The target is the ribonuclease VapC from Clostridia, and the sequence used here may represent one domain of the protein.

Target sequence: MKKYVFDSYALLVYLQNEQGADLVEAMIEEAQNETAQILISAVNLGEVAYIIERAAGTKKLNEAMALLETLPIEVVNVNKEFALKAAKYKAKNPIAYADCFTLALGVQTGSQIVTGDPEFHKAADQASIIWLPEKIKAN

The site is a largely helical surface. Target residues Tyr14, Leu15, Ile28, Leu67 and Leu71 provide hydrophobic patches, bordered by the polar Asn17, Gln32 and Thr70 and the acidic Asp22, Glu25, Glu29 and Glu63. The binder is a 69-residue minibinder.

Starting sequence: GLEEILSALQEGFEKLKDRMPEYRAEKAEELLAELREAIDAGDDAAATKIANTTYAVLHYQVNDLKRLQ

The binder engages mainly through its second helix, where Tyr23 and Arg24 hydrogen-bond to target Tyr14, and its third, where Tyr60 lies against target Leu15, Leu67 and their neighbors. Each mutant is made from the running best and compared with it. All structures and outcomes are model predictions, untested by experiment.

The first mutant combines F13Y and D64N. In the model, the pair renders the binder stickier toward the target. Position 13 in the first helix has no lasting contact before or after. In the third helix, Asp64 rests on target Asn17, whereas Asn64 only grazes target Gln16. Binder Arg67 now hydrogen-bonds to target Asn17 and packs against it and Ala21. Removing a negative charge near an acidic surface may help, although neither edit is isolated. Both are carried forward.

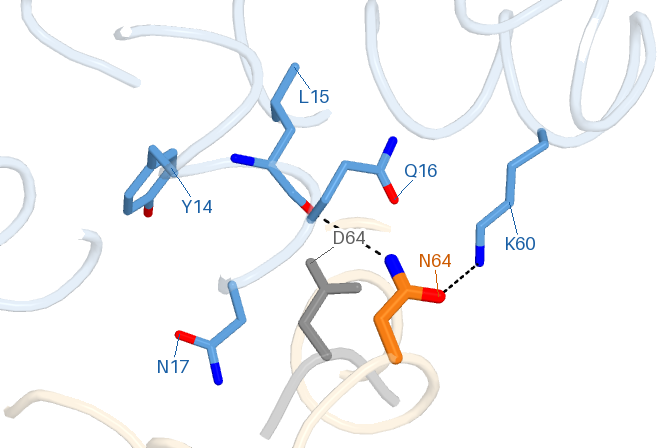
D64N near target Tyr14, Gln16 and Asn17, with the old side chain in gray, the new one in orange and target residues in blue. Only one of the repeated predictions is pictured each time, with dashes for its possible hydrogen bonds; some don't hold up in repeat predictions, and the text doesn't count them.

The Y23W and Y60H mutant is predicted to bind far less tightly than the running best. It has no reliable pose, so its contacts are unknown. Both replaced tyrosines are extensively engaged: Tyr23 hydrogen-bonds to target Tyr14 and Glu25 and lies along Ile28, Glu29 and Gln32, while Tyr60 covers the patch around target Leu15 and Leu67. Altering both at once may unsettle this arrangement.

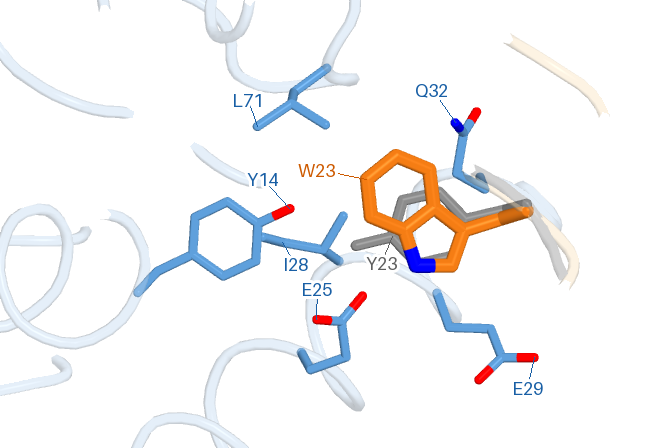
Y23W, overlaid on the earlier design's pose, near target Tyr14, Glu25 and Ile28.

Pairing Y23W with A45E pushes predicted binding downward. Trp23 retains the tyrosine's packing and its hydrogen bond to target Glu25, and reaches target Leu71, but loses the bond to Tyr14. Binder Arg67 also releases target Asn17 and Ala21. Position 45 in the third helix stays off the interface. The lost contacts may outweigh the added packing in this pose.

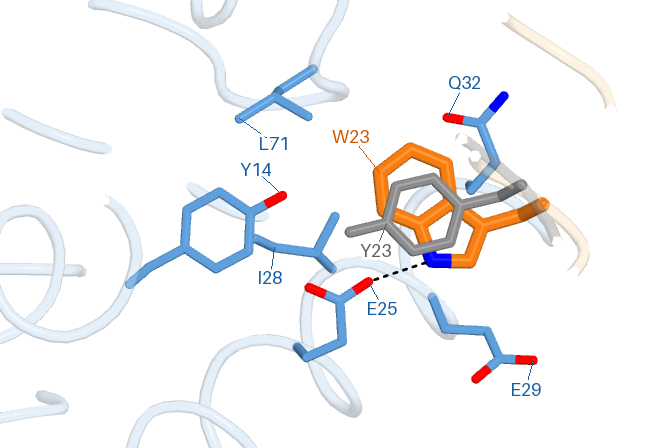
Y23W beside target Glu25, Ile28 and Leu71.

P21Y with L68W renders the modelled binder less sticky. Tyr21, in the loop before the second helix, packs on target Glu25 as proline does, and Trp68 merely brushes target Asn17, where leucine has no stable contact. The larger rings thus add little, while binder Tyr23 stops packing on target Glu25 and binder Arg67 loses a salt bridge to Glu25 and its contact with Ala21.

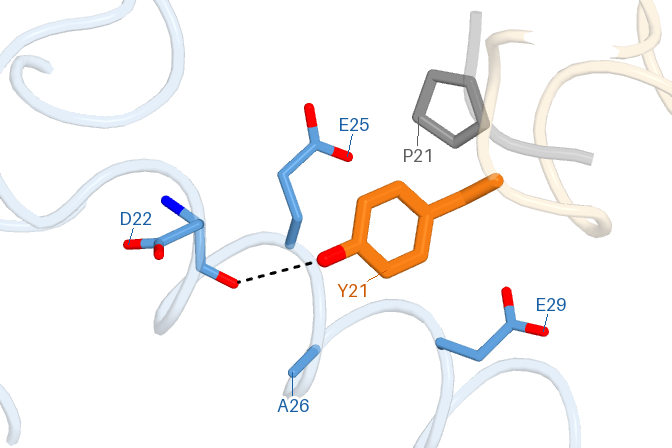
P21Y near target Asp22, Glu25 and Glu29.

Taken alone, R24K is expected to leave the binder far more loosely bound than the running best. Arg24 hydrogen-bonds to target Tyr14 and packs against target Leu67, and with lysine the model finds no dependable pose. Since the charge is preserved, arginine's reach and its flat guanidinium group, with several hydrogen-bond donors, probably matter.

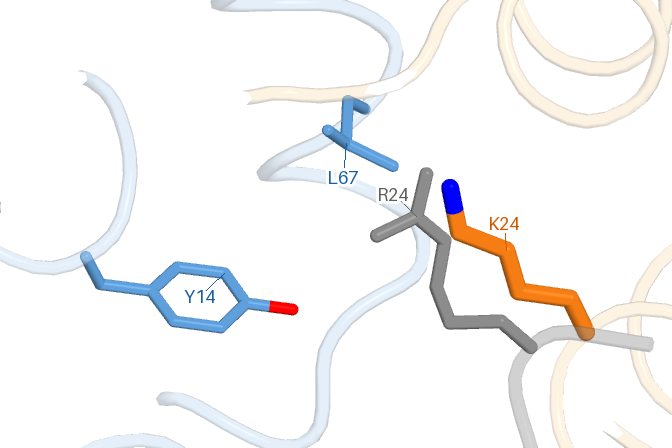
R24K with target Tyr14 and Leu67.

Y60H together with N64R pushes predicted binding sharply downward. The edits replace the well-packed Tyr60 and the peripheral Asn64, which only skims target Gln16. No pose is trustworthy enough to show new contacts. This mutant shares Y60H with the second, suggesting that the smaller ring is poorly accommodated in the present arrangement, although it is never tested singly.

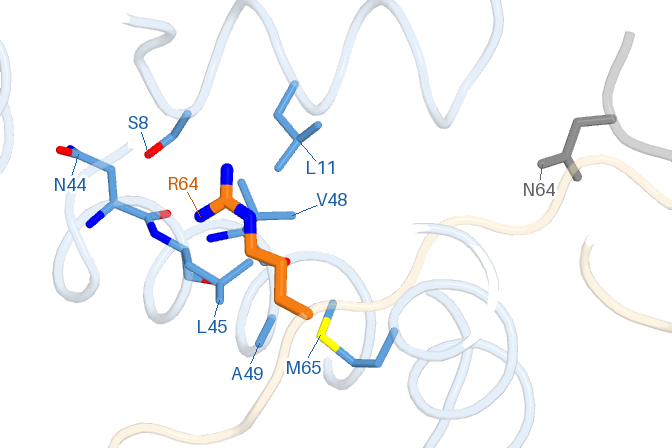
N64R, overlaid on the earlier design's pose, near target Leu11, Leu45 and Val48.

In the model, Y23W with H59N renders the binder much stickier. The pose shifts, and Trp23 packs against target Ile28, Glu29, Gln32 and Leu71 without the tyrosine's hydrogen bonds. In the third helix, Asn59 hydrogen-bonds to target Glu63, where histidine has no steady partner. Binder Tyr60 leaves target Leu15, Lys60 and Glu63 to pack on Tyr14 and Asn17 and bond to the Tyr14 backbone. Given the earlier tryptophan mutants, the indole's value seems to depend on its partner edit and the resulting pose. Both edits are carried forward.

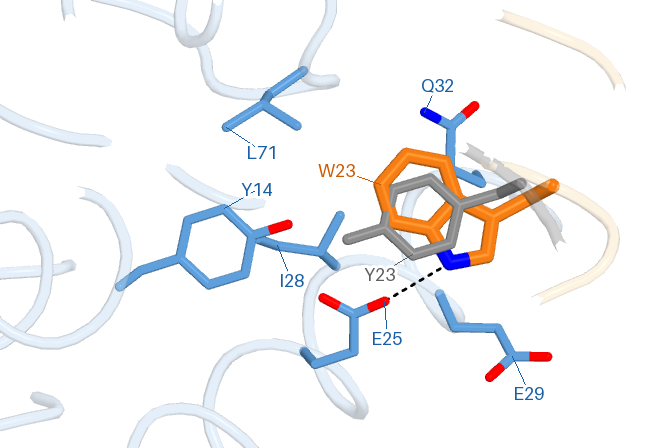
Y23W among target Ile28, Glu29, Gln32 and Leu71.

The R24V and A56R mutant is predicted to bind far less tightly than the running best, and has no credible pose. Valine cannot reproduce the hydrogen bond from Arg24 to target Tyr14 or its salt bridge to Glu25. Ala56 in the third helix sits against target Glu63 and Leu67, where arginine may lack room. Either edit could be responsible.

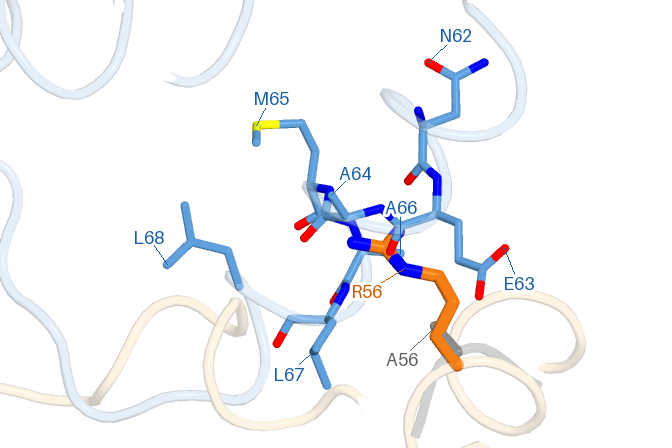
A56R, overlaid on the earlier design's pose, near target Glu63, Ala66 and Leu67.

N64R on its own pushes predicted binding upward. Asn64 hardly reaches target Asn17 and Asp22, whereas Arg64 packs against Asn17 and Glu25 and forms a salt bridge with Asp22. Binder Tyr60 trades target Asn17 for Leu15, and binder Asn63 gains a backbone hydrogen bond with target Asn17. A long, positive side chain appears to suit this acidic edge in the shifted pose. The edit is carried forward.

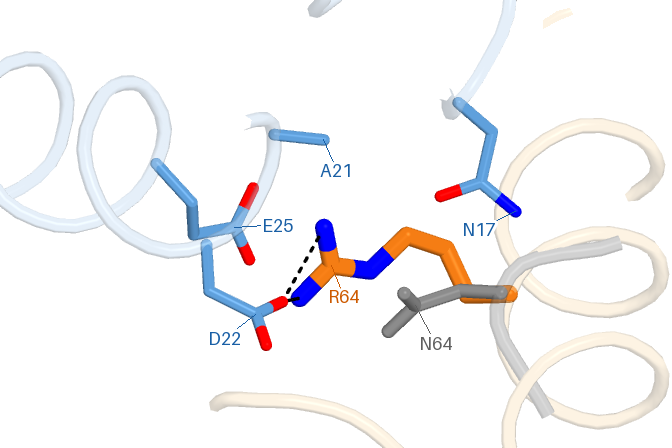
N64R with target Asn17, Ala21, Asp22 and Glu25.

Y55D with R64I renders the modelled binder much less sticky. Tyr55 in the third helix packs on target Glu63, but aspartate makes no lasting contact and may be repelled by it. Ile64 touches target Gln16 and cannot replace the salt bridge to Asp22. The pose moves, and binder Asn59 and Asn63 lose their hydrogen bonds to the target.

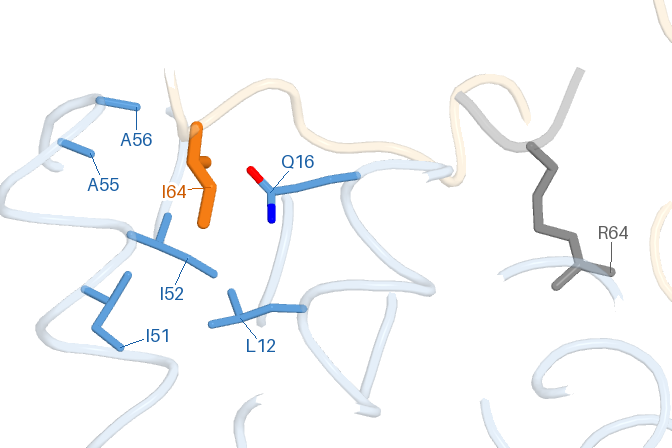
R64I, with the old binder overlaid on the new pose, near target Leu12, Gln16 and Ile52.

The L31E and Y60F mutant is expected to bind far more weakly than the running best. Position 31 in the second helix scarcely touches target Thr70 with either residue. Phe60 still packs on target Tyr14, Leu15 and Leu67 but, lacking the hydroxyl, loses the bond to the Tyr14 backbone. Binder Arg64 gains a hydrogen bond to target Asn17, while binder Trp23, Thr53 and Asn59 lose contact with target Leu71, Ala66 and Glu63, respectively. Position 60 may need a polar group, although replacing Leu31 with a charge could also disturb the binder's fold.

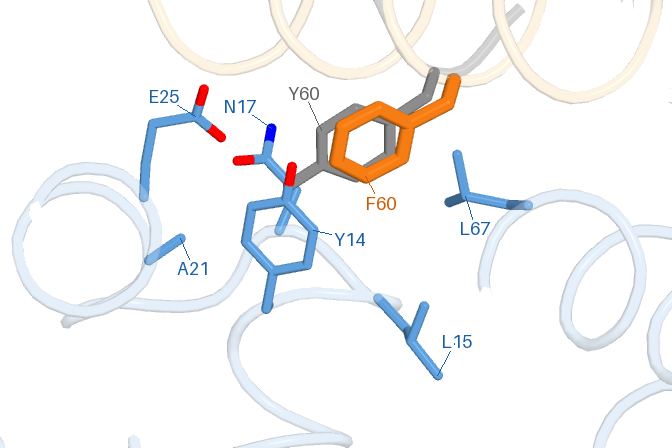
Y60F beside target Tyr14, Leu15 and Leu67.

P21T with R64D pushes predicted binding steeply downward, and no convincing pose remains. Pro21 has only a glancing contact with target Glu25, although it may stiffen its loop. At position 64, the edit replaces a salt-bridging arginine with a negative charge near target Asp22 and Glu25, so repulsion is a plausible contributor.

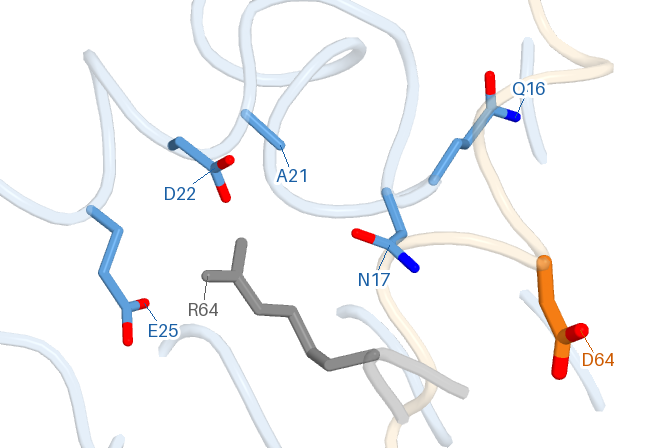
R64D, overlaid on the earlier design's pose, near target Asn17, Asp22 and Glu25.

In the model, Y55H with R67L renders the binder less sticky. His55 retains only a trace of the tyrosine's packing on target Glu63, and Leu67, near the end of the binder's third helix, lacks the arginine's contact with target Asn17. Both shorter side chains withdraw from the target, which may explain the decline.

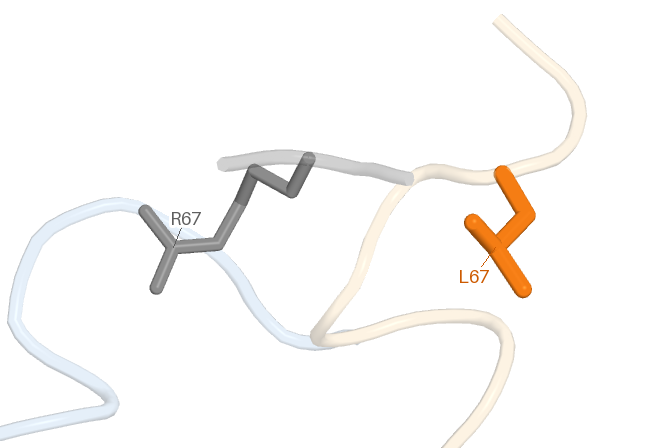
R67L, with the old binder overlaid on the new pose and no target residue close enough to be drawn.

The V62I mutant may well bind about as tightly as the running best, according to the prediction. Neither side chain at this third-helix position makes steady contact with the target, so an extra methylene group would be expected to matter little. Valine is retained.

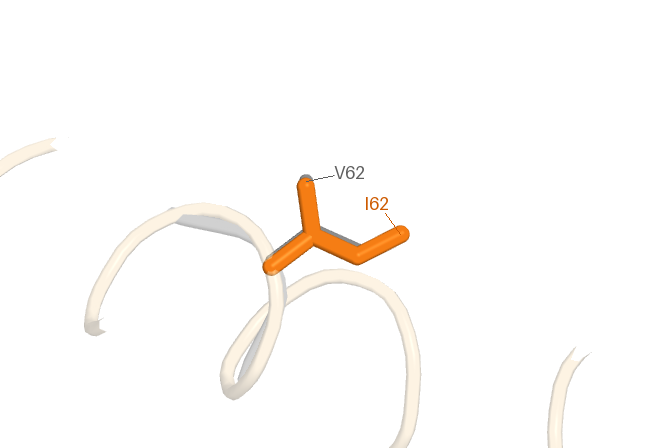
V62I, with no target residue close enough to be drawn.

R24L with R67I pushes predicted binding far downward. Leu24 has no stable contact, forfeiting the hydrogen bond to target Tyr14 and the salt bridge to Glu25, while Ile67 still packs on target Asn17. Binder Thr53, Ala56 and Val57 lose their packing on target Ala66, Leu67 and Thr70, respectively. New bonds from binder Lys27 to the target Thr70 backbone and from binder Arg64 to target Glu25 apparently do not compensate. The decline fits the other replacements of Arg24, though the edits are not separated.

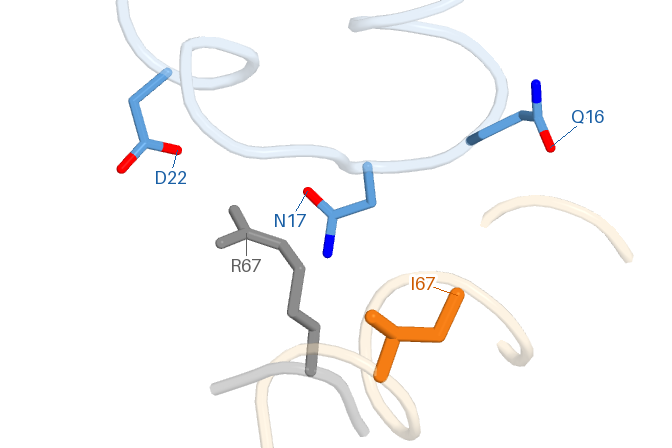
R67I near target Gln16, Asn17 and Asp22.

A33E with Y60H renders the modelled binder stickier. Position 33 in the second helix stays clear of the target. His60 preserves the bond to the target Tyr14 backbone and the packing on Tyr14, Leu15 and Leu67, and adds packing and both side-chain and backbone hydrogen bonds with Asn17. Binder Arg24 switches from target Tyr14 and Glu25 to Thr70, binder Arg64 pairs with target Glu25, and binder Arg67 reaches target Ala21, while binder Asn63 loses its backbone bond. Unlike the earlier His60 mutants, this one starts from the shifted pose, which may let the imidazole use its polar nitrogens. Neither edit is isolated, and both are carried forward.

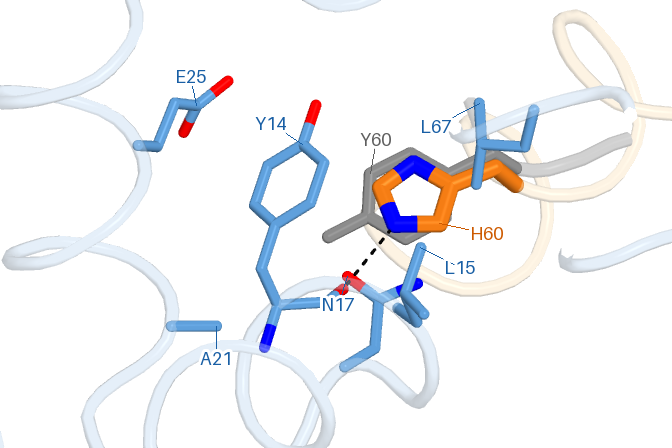
Y60H among target Tyr14, Leu15, Asn17 and Leu67.

Taken alone, W23T is predicted to give far weaker binding than the running best. Trp23 spans target Ile28, Glu29, Gln32 and Leu71, and with threonine the model cannot place the binder with confidence. The small side chain is probably unable to cover this broad patch.

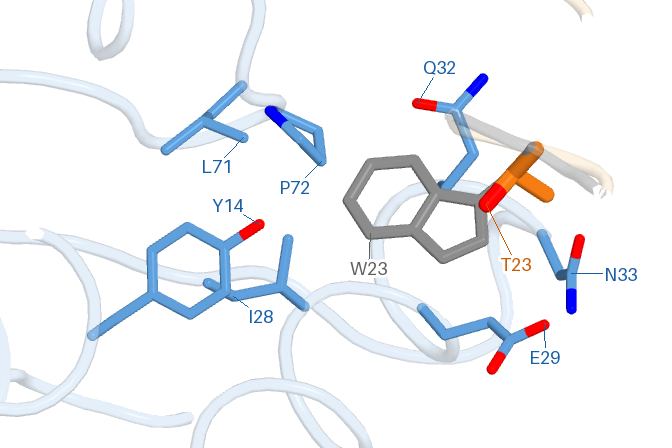
W23T, overlaid on the earlier design's pose, near target Ile28, Gln32 and Leu71.

R24Y pushes predicted binding downward. Arg24 hydrogen-bonds to both the side chain and the backbone of target Thr70, whereas Tyr24 bonds to target Tyr14. Binder Lys27 takes over the Thr70 backbone, but binder Asn59 loses its bond to target Glu63. A long side chain with a polar tip thus seems only a partial substitute for arginine.

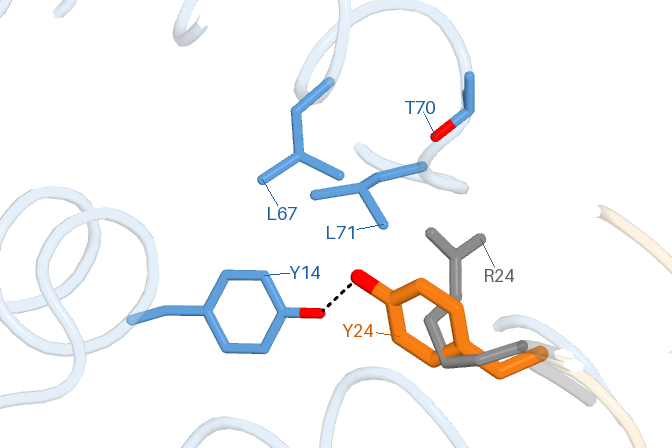
R24Y with target Tyr14, Leu67 and Thr70.

In the model, H60Y with N63K renders the binder less sticky. Tyr60 keeps most of the histidine's contacts but loses the packing on target Leu15 and the backbone hydrogen bond with Asn17. Binder Asn63 only grazes target Asn17, and its replacement, Lys63, sits close to the like-charged target Lys60. Lost contacts and repulsion may both contribute.

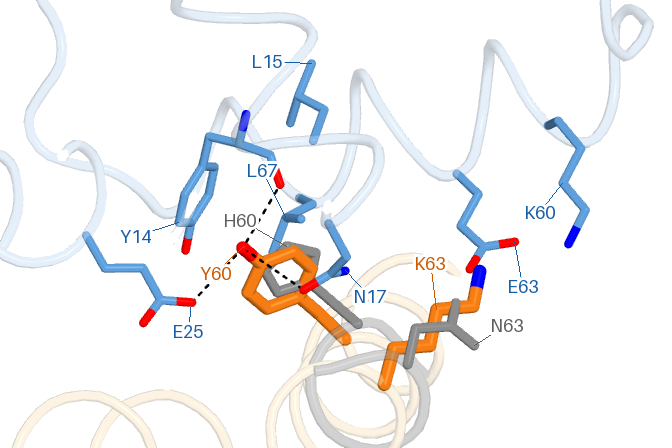
H60Y and N63K near target Leu15, Asn17 and Lys60.

The best design overall is the A33E and Y60H mutant, predicted to bind far better than the start through a confidently modelled interface. Its accumulated edits are F13Y, Y23W, A33E, H59N, Y60H and D64R, the last by way of asparagine.

Final sequence: GLEEILSALQEGYEKLKDRMPEWRAEKAEELLEELREAIDAGDDAAATKIANTTYAVLNHQVNRLKRLQ

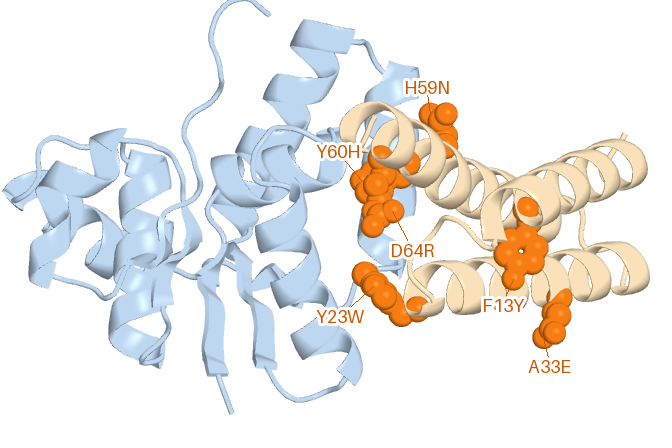
The whole final complex, with the target in pale blue, the binder in pale orange and side chains that differ from the start as orange spheres.

For this target, the predictions favor a large aromatic residue at binder position 23, over target Ile28 and Leu71, and arginine at position 24, which outperforms both lysine and tyrosine. On the third helix, they favor a hydrogen-bonding ring at position 60 beside target Tyr14 and Asn17, with histidine suited to the shifted pose, and asparagine at 59 facing target Glu63. Arginines at binder positions 64 and 67 complement target Asp22 and Glu25, while binder Lys27, Thr53, Tyr55, Ala56 and Val57 supply packing along target Glu63 to Thr70. The single edits argue most clearly for positions 23, 24 and 64; the other preferences rest on paired edits or contacts. The predictions disfavor a small residue at binder position 23, any tested replacement of Arg24 and, more tentatively, acidic or aliphatic residues at 64, aspartate at 55, bulk at 56, a purely hydrophobic ring at 60 and a positive charge at 63 near target Lys60.